# Fitting an antibody to a LuxR-type helix-turn-helix domain

A lysine on one of the target's helices lay where the two antibody chains met, with a heavy-chain tyrosine against it and hydrogen bonds reaching it from the light chain. The target was an HTH luxR-type domain-containing protein from a Dehalococcoidia bacterium, and the binder was an antibody Fv.

Target sequence: MPASRYHELPPRLRPVLVELIKGQTNAEIASSCALTVHTIEKYVSDLLAFFQCRNRTELISRTLRGEFGDLTDFGEVSV

Starting Fv: VH: QVQLTESGPGLVAPSQSLSITCTVSGFSLTSNGVHWVRQPPGKGLEWLVVIYAEGFTDYNSALKSRLSISKDNSKSQVFLKMNSLQTDDTAMYYCARFQPEDYWGQGTTLTVSS VL: DIELTQSPATLSVTPGDSVSLSCRASQSGDFSVHWYQQKSHESPRLLIKYDKLLESGIPSRFSGSGSGTDFTLSINSVETEDFGMYFCQQSDDKSYTFGGGTKLEIK

Backbone model:
Amino acid sequence: MPASRYHELPPRLRPVLVELIKGQTNAEIASSCALTVHTIEKYVSDLLAFFQCRNRTELISRTLRGEFGDLTDFGEVSV
Amino acid sequence: QVQLTESGPGLVAPSQSLSITCTVSGFSLTSNGVHWVRQPPGKGLEWLVVIYAEGFTDYNSALKSRLSISKDNSKSQVFLKMNSLQTDDTAMYYCARFQPEDYWGQGTTLTVSS
Amino acid sequence: DIELTQSPATLSVTPGDSVSLSCRASQSGDFSVHWYQQKSHESPRLLIKYDKLLESGIPSRFSGSGSGTDFTLSINSVETEDFGMYFCQQSDDKSYTFGGGTKLEIK
């Protein structure tokens, strides 16, 4: 298994990814993270660039398939 | 294949306004943001503004009072306007998509001169 | 607002040398640093994103490092096609600020 990509994730993006893979909408993520919807949209775009995904659906699918590392490692990644 | 192409007036008199267009292909403006960046001759890069997929915008704070950005998603066009041009606004103007992968247009030159 | 200071302004090297280009932020924060190359008469090209991630298609002789206020682009064994301008760029929740650039030129 290649090294986990999650430990390199910028700290501001990590809580957004956690909520995103739960299937939450941007409004729900904004509420959960205490951020504006505008900021969440920007951070989702940053997540797409970081993981080299074309869209939100691809990011969620590839994350859940373990392509960026083991999901159990996700909560253990130091920011 | 992702492409961005800038088009503009080339030469503009001082105190007038710039209006330049970025035409994109290979991606949708409803899915990706587009940025404007300029580069004066022999100088560095200066980020100007972004319009995001949902229409939110962020501006370079030093230039915000003179800039506006808009888009027409159905025409795949992004529009930059800059007011009160001076000679130091002479530069190459680029549009670019930074995410998810970085792509730049070839740029269009603006000369501000009497 | 974060300002980026790049040094040196010009770096003269011979192909095969290994070099490091500096980008210093005016303050620390939760932002990312990206590195661009620009060759004469060309548009900028992204090399490194989010401090250290290599962009697709970029040779592995390019690497990024740093944290806090000090960021570095390293080129291991400079090749003739590497000469040109290098810009760092900061991004955070609302801005995308470029540094002033470093010119890498042949000695």

All structures and binding outcomes here were predicted by computation, not measured. The prefixes H: and L: mark the binder's heavy and light chains, target residues have no prefix, and numbering is sequential along each chain. Each design was built on the best one so far, called the baseline.

## The heavy-chain loops and the helix around K42

The first design made H:F98R in CDR-H3, where the phenylalanine had no consistent contact with the target. Relative to the starting Fv, the substitution strengthened the predicted association, and it entered the baseline. The arginine only grazed A49, but H:Q99 shifted from S45 to L48, H:P100 reached Q52, and the H:A53 backbone hydrogen-bonded to E41. The benefit may therefore have come from a resettling of the loops.

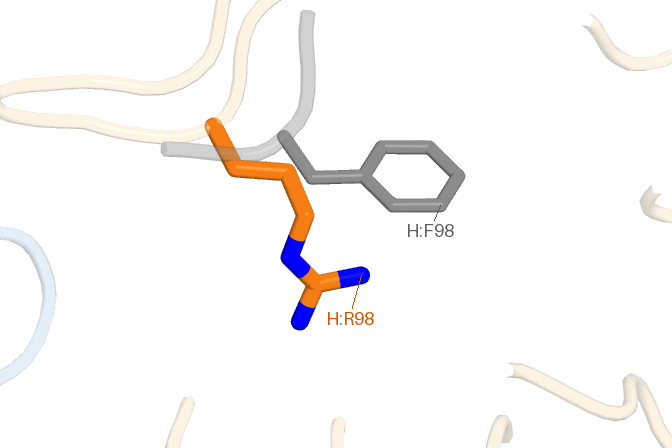
H:F98R, with the old side chain gray and the new one orange; target residues are blue in close-ups, but none is near enough here. Only one of the repeated predictions is pictured each time, with dashes for its possible hydrogen bonds; the discussion ignores those that don't recur across predictions.

The next design combined H:F56N, H:P100G and H:E101R. H:F56 had rested against V37, H38 and E41, and H:P100 against Q52, C53 and R54, while H:E101 brushed Q52. With these substitutions, the modelled association seemed to deteriorate sharply, and the baseline stood. H:N56 hydrogen-bonded to E41 but lost V37, H:G100 made main-chain hydrogen bonds with L48 and C53, and H:R101 still only brushed Q52. Neighboring CDR-H2 residues lost contacts with E41, suggesting a disturbed loop, although this design alone could not assign blame.

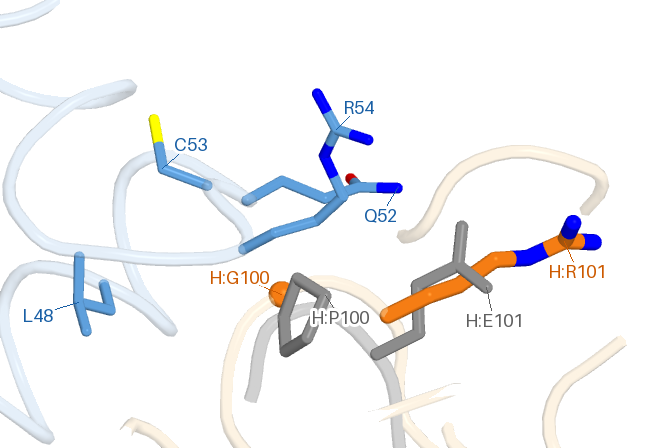
H:P100G and H:E101R with target L48, Q52, C53 and R54.

H:Y52E replaced the CDR-H2 tyrosine that lay against E41 and K42. With it installed, the Fv was predicted to be an equivalent binder, so the tyrosine stayed. Both the new glutamate and H:D58 formed salt bridges with K42, while backbone hydrogen bonds to E41 and H38 disappeared. Pairing with the lysine's charge plausibly made up for the missing ring.

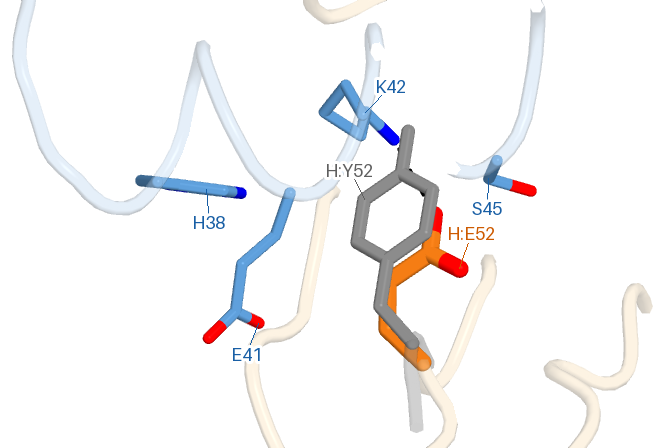
H:Y52E with target H38, E41, K42 and S45.

Another design joined H:F56L, L:F31V and L:Y96N. H:F56 had covered V37, H38 and E41, L:F31 had skimmed R12, and L:Y96 had hydrogen-bonded to K42. Relative to the baseline, the set weakened the computed association and was dropped. Leucine and valine kept their predecessors' partners, but H:A53, L:K49 and L:S91 lost hydrogen bonds, and the shorter L:N96 no longer held K42. That lost bond to the lysine was a plausible cause, though it was not tested alone.

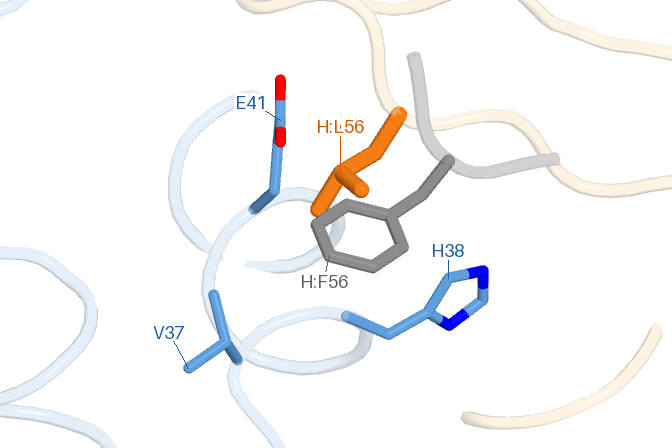
H:F56L with target V37, H38 and E41.

## The stretch from S45 to N55

In CDR-L2, L:L53H changed a leucine that leaned on F50. The predicted association seemed to hold, and the baseline was unchanged. Histidine kept the F50 contact and also reached E8, so its ring apparently served about as well as the aliphatic side chain.

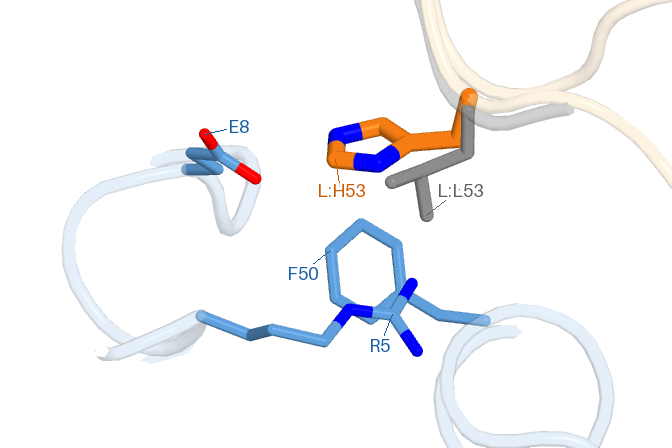
L:L53H with target R5, E8 and F50.

H:S31D, H:Q99E and H:E101R came together. Beforehand, H:Q99 sat against L48 and A49, while H:S31 and H:E101 made only glancing contact with R54 and Q52, respectively. With these installed, the Fv was predicted to be a superior binder, and all three were carried forward. H:D31 met N55, H:E99 added a hydrogen bond to S45, and H:N32 bonded to the R54 backbone, whereas H:R101 had no lasting contact. The added polar contacts probably helped, but no single substitution could be credited.

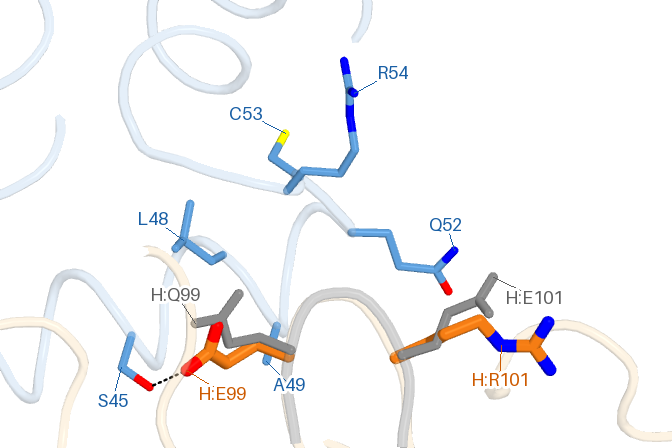
H:Q99E and H:E101R with target S45, L48, A49, Q52, C53 and R54.

H:P100G was then made alone, removing the proline that lay against Q52, C53 and R54. Relative to the baseline, it strengthened the modelled association and was kept. The glycine backbone hydrogen-bonded to the backbones of L48 and C53. Unlike proline, glycine has an amide hydrogen to donate and no ring to obstruct a close approach, which probably let the main chains pair. A useful substitution had thus been hidden in an unfavorable combination earlier.

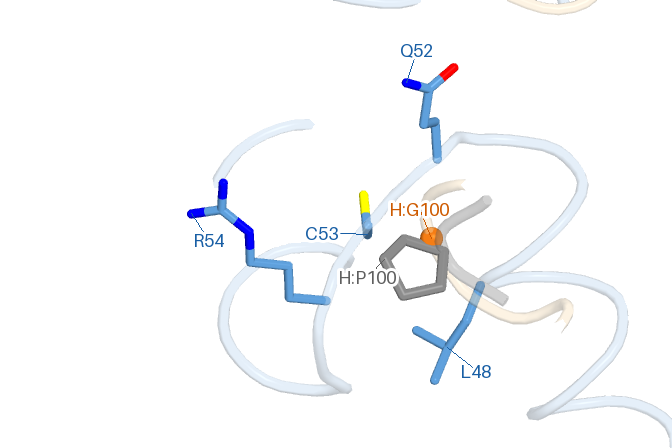
H:P100G with target L48, Q52, C53 and R54.

## The contacts around H38, K42 and R12

H:F56N was also made alone, replacing the ring that spanned V37, H38 and E41. With this substitution, the computed association seemed to deteriorate, and phenylalanine was retained. Asparagine touched H38 and hydrogen-bonded to E41, and H:E54 gained a bond to N26, but the packing against V37 and E41 was gone. Hydrogen bonds that compete with water likely could not repay the loss of nonpolar contact.

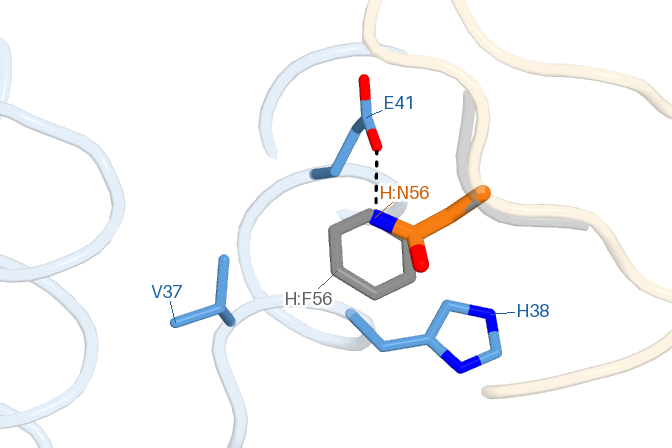
H:F56N with target V37, H38 and E41.

In CDR-L1, L:F31I altered a residue that only skimmed R12. With isoleucine installed, the Fv was expected to bind about equally well, and the baseline stood. The new side chain was just as peripheral. L:D30 gained contacts with P11 and R12 while L:Y50 lost some with D46, changes that may have cancelled out.

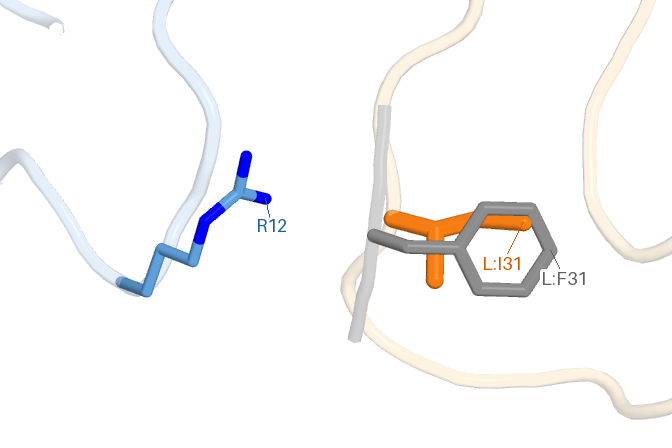
L:F31I with target R12.

L:K94D reversed a charge in CDR-L3, where the binder's lysine had hardly touched K42. Relative to the baseline, it did not appreciably alter the predicted association and was not adopted. The aspartate formed no salt bridge, probably because it too remained at the fringe of K42.

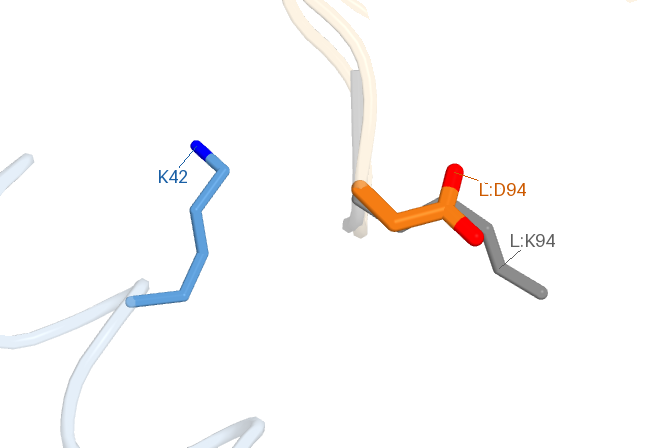
L:K94D with target K42.

The next design removed charges through H:D58S, H:R101S and L:D30N. H:D58 had hydrogen-bonded to H38, H:R101 by now rested on Q52, and L:D30 had a salt bridge with R12. With these substitutions, the modelled association seemed to deteriorate, so none was kept. H:S58 scarcely reached H38, H:S101 hydrogen-bonded to Q52, and L:N30 stayed against R12 without the salt bridge. Losing the aspartates' interactions was a likely cost, although the individual effects were not separated.

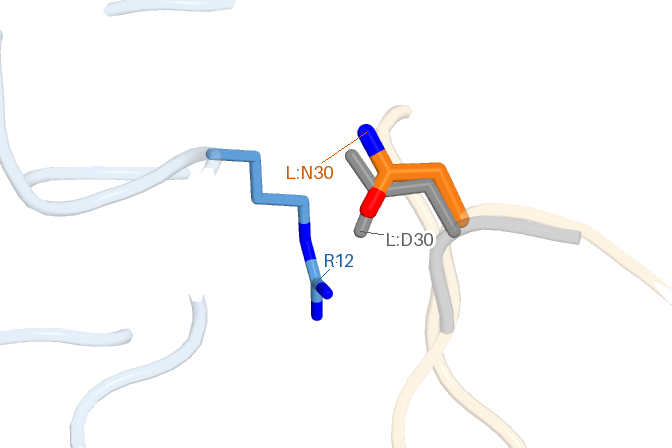
L:D30N with target R12.

H:Y52N returned to the tyrosine, which now contacted E41, K42 and S45. With asparagine installed, the Fv was predicted to be a far inferior binder, and the baseline stood. The complex could not be modelled reliably, so no new contacts could be read. Asparagine may have fallen short because it offered neither tyrosine's broad surface nor glutamate's charge to K42.

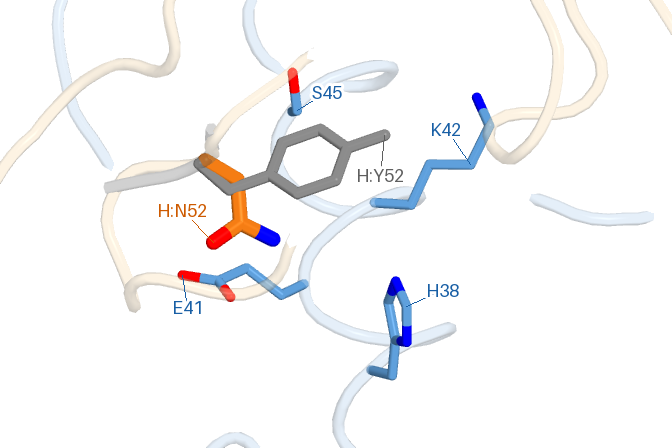
H:Y52N, laid onto the baseline's pose, with target H38, E41, K42 and S45.

L:K94R preserved the positive charge of the lysine at the fringe of K42. Relative to the baseline, it left the computed association about the same and was not taken up. Arginine lay against H38 and hydrogen-bonded to T39, but these added contacts brought no evident gain, perhaps because ordering a long, flexible side chain has its own cost.

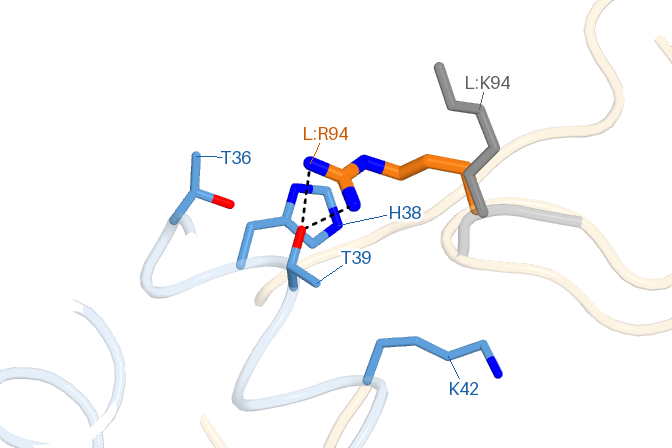
L:K94R with target T36, H38, T39 and K42.

## The loop around R54 and its surroundings

H:N32L, L:F31N and L:K94D were combined. H:N32 had hydrogen-bonded to the R54 backbone, while L:F31 and L:K94 grazed R12 and K42, respectively. With these substitutions, the predicted association seemed to hold, and the baseline remained. Leucine packed against R54, possibly compensating for the lost hydrogen bond, and both light-chain positions stayed marginal.

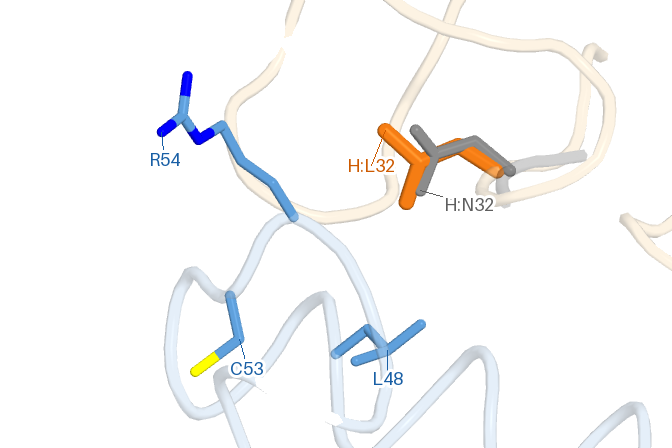
H:N32L with target L48, C53 and R54.

Another design made H:A53R, H:E99R and L:S56N. H:A53 had brushed E41, H:E99 had bonded to S45 and lain against L48, and L:S56 had hydrogen-bonded to Q52. With these installed, the Fv was expected to be a much poorer binder, and the set was discarded. No trustworthy bound arrangement emerged, so contacts could not explain the result. Crowding by the arginines, or charge reversal near R54, remained a conjecture.

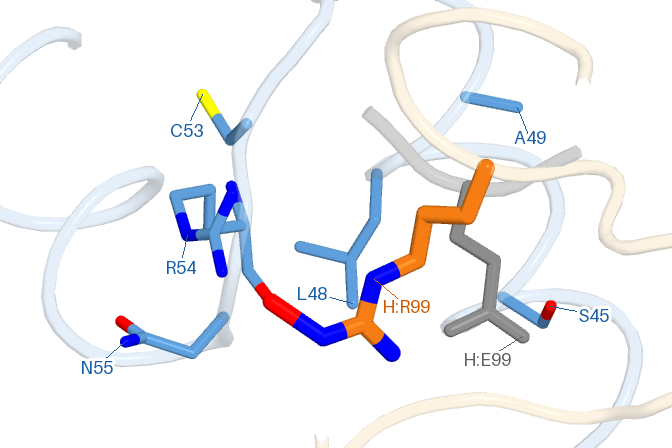
H:E99R with target S45, L48, A49, C53, R54 and N55.

## The interface as a whole

The best design carried H:S31D, H:F98R, H:Q99E, H:P100G and H:E101R. It was predicted to bind far better than the starting Fv, and its interface was modelled with confidence.

Final Fv: VH: QVQLTESGPGLVAPSQSLSITCTVSGFSLTDNGVHWVRQPPGKGLEWLVVIYAEGFTDYNSALKSRLSISKDNSKSQVFLKMNSLQTDDTAMYYCARREGRDYWGQGTTLTVSS VL: DIELTQSPATLSVTPGDSVSLSCRASQSGDFSVHWYQQKSHESPRLLIKYDKLLESGIPSRFSGSGSGTDFTLSINSVETEDFGMYFCQQSDDKSYTFGGGTKLEIK

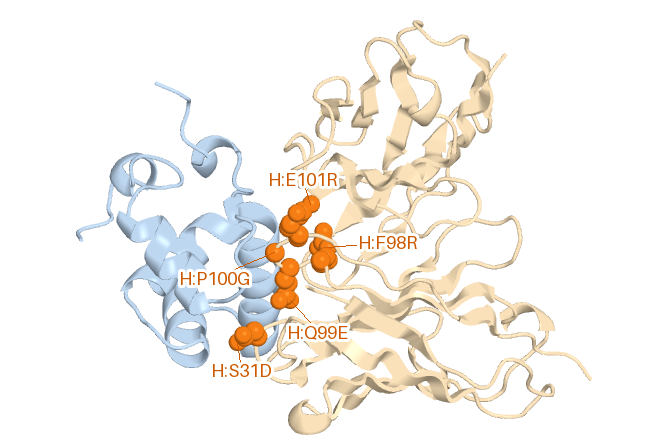
The whole final complex, with the target pale blue, the binder pale orange and the substituted side chains as orange spheres.

The predictions favored a CDR-H3 fitted closely to the stretch from S45 to C53. Arginine at H:98, which formed a salt bridge with D46 in the final model, and glycine at H:100, which paired with the target backbone, each helped alone. Glutamate at H:99 against S45, aspartate at H:31 against N55 and arginine at H:101 were supported only as a group.

Along the helix from V37 to K42, the predictions favored a large nonpolar side chain such as phenylalanine at H:56, and either tyrosine or a charge-pairing glutamate at H:52. They disfavored asparagine at both. Less directly, they supported keeping H:D58 for H38, L:Y96 for K42 and L:D30 for R12, and avoiding the combination that put arginines at H:53 and H:99. Single substitutions at L:31, L:53 and L:94 were tolerated but brought no predicted gain.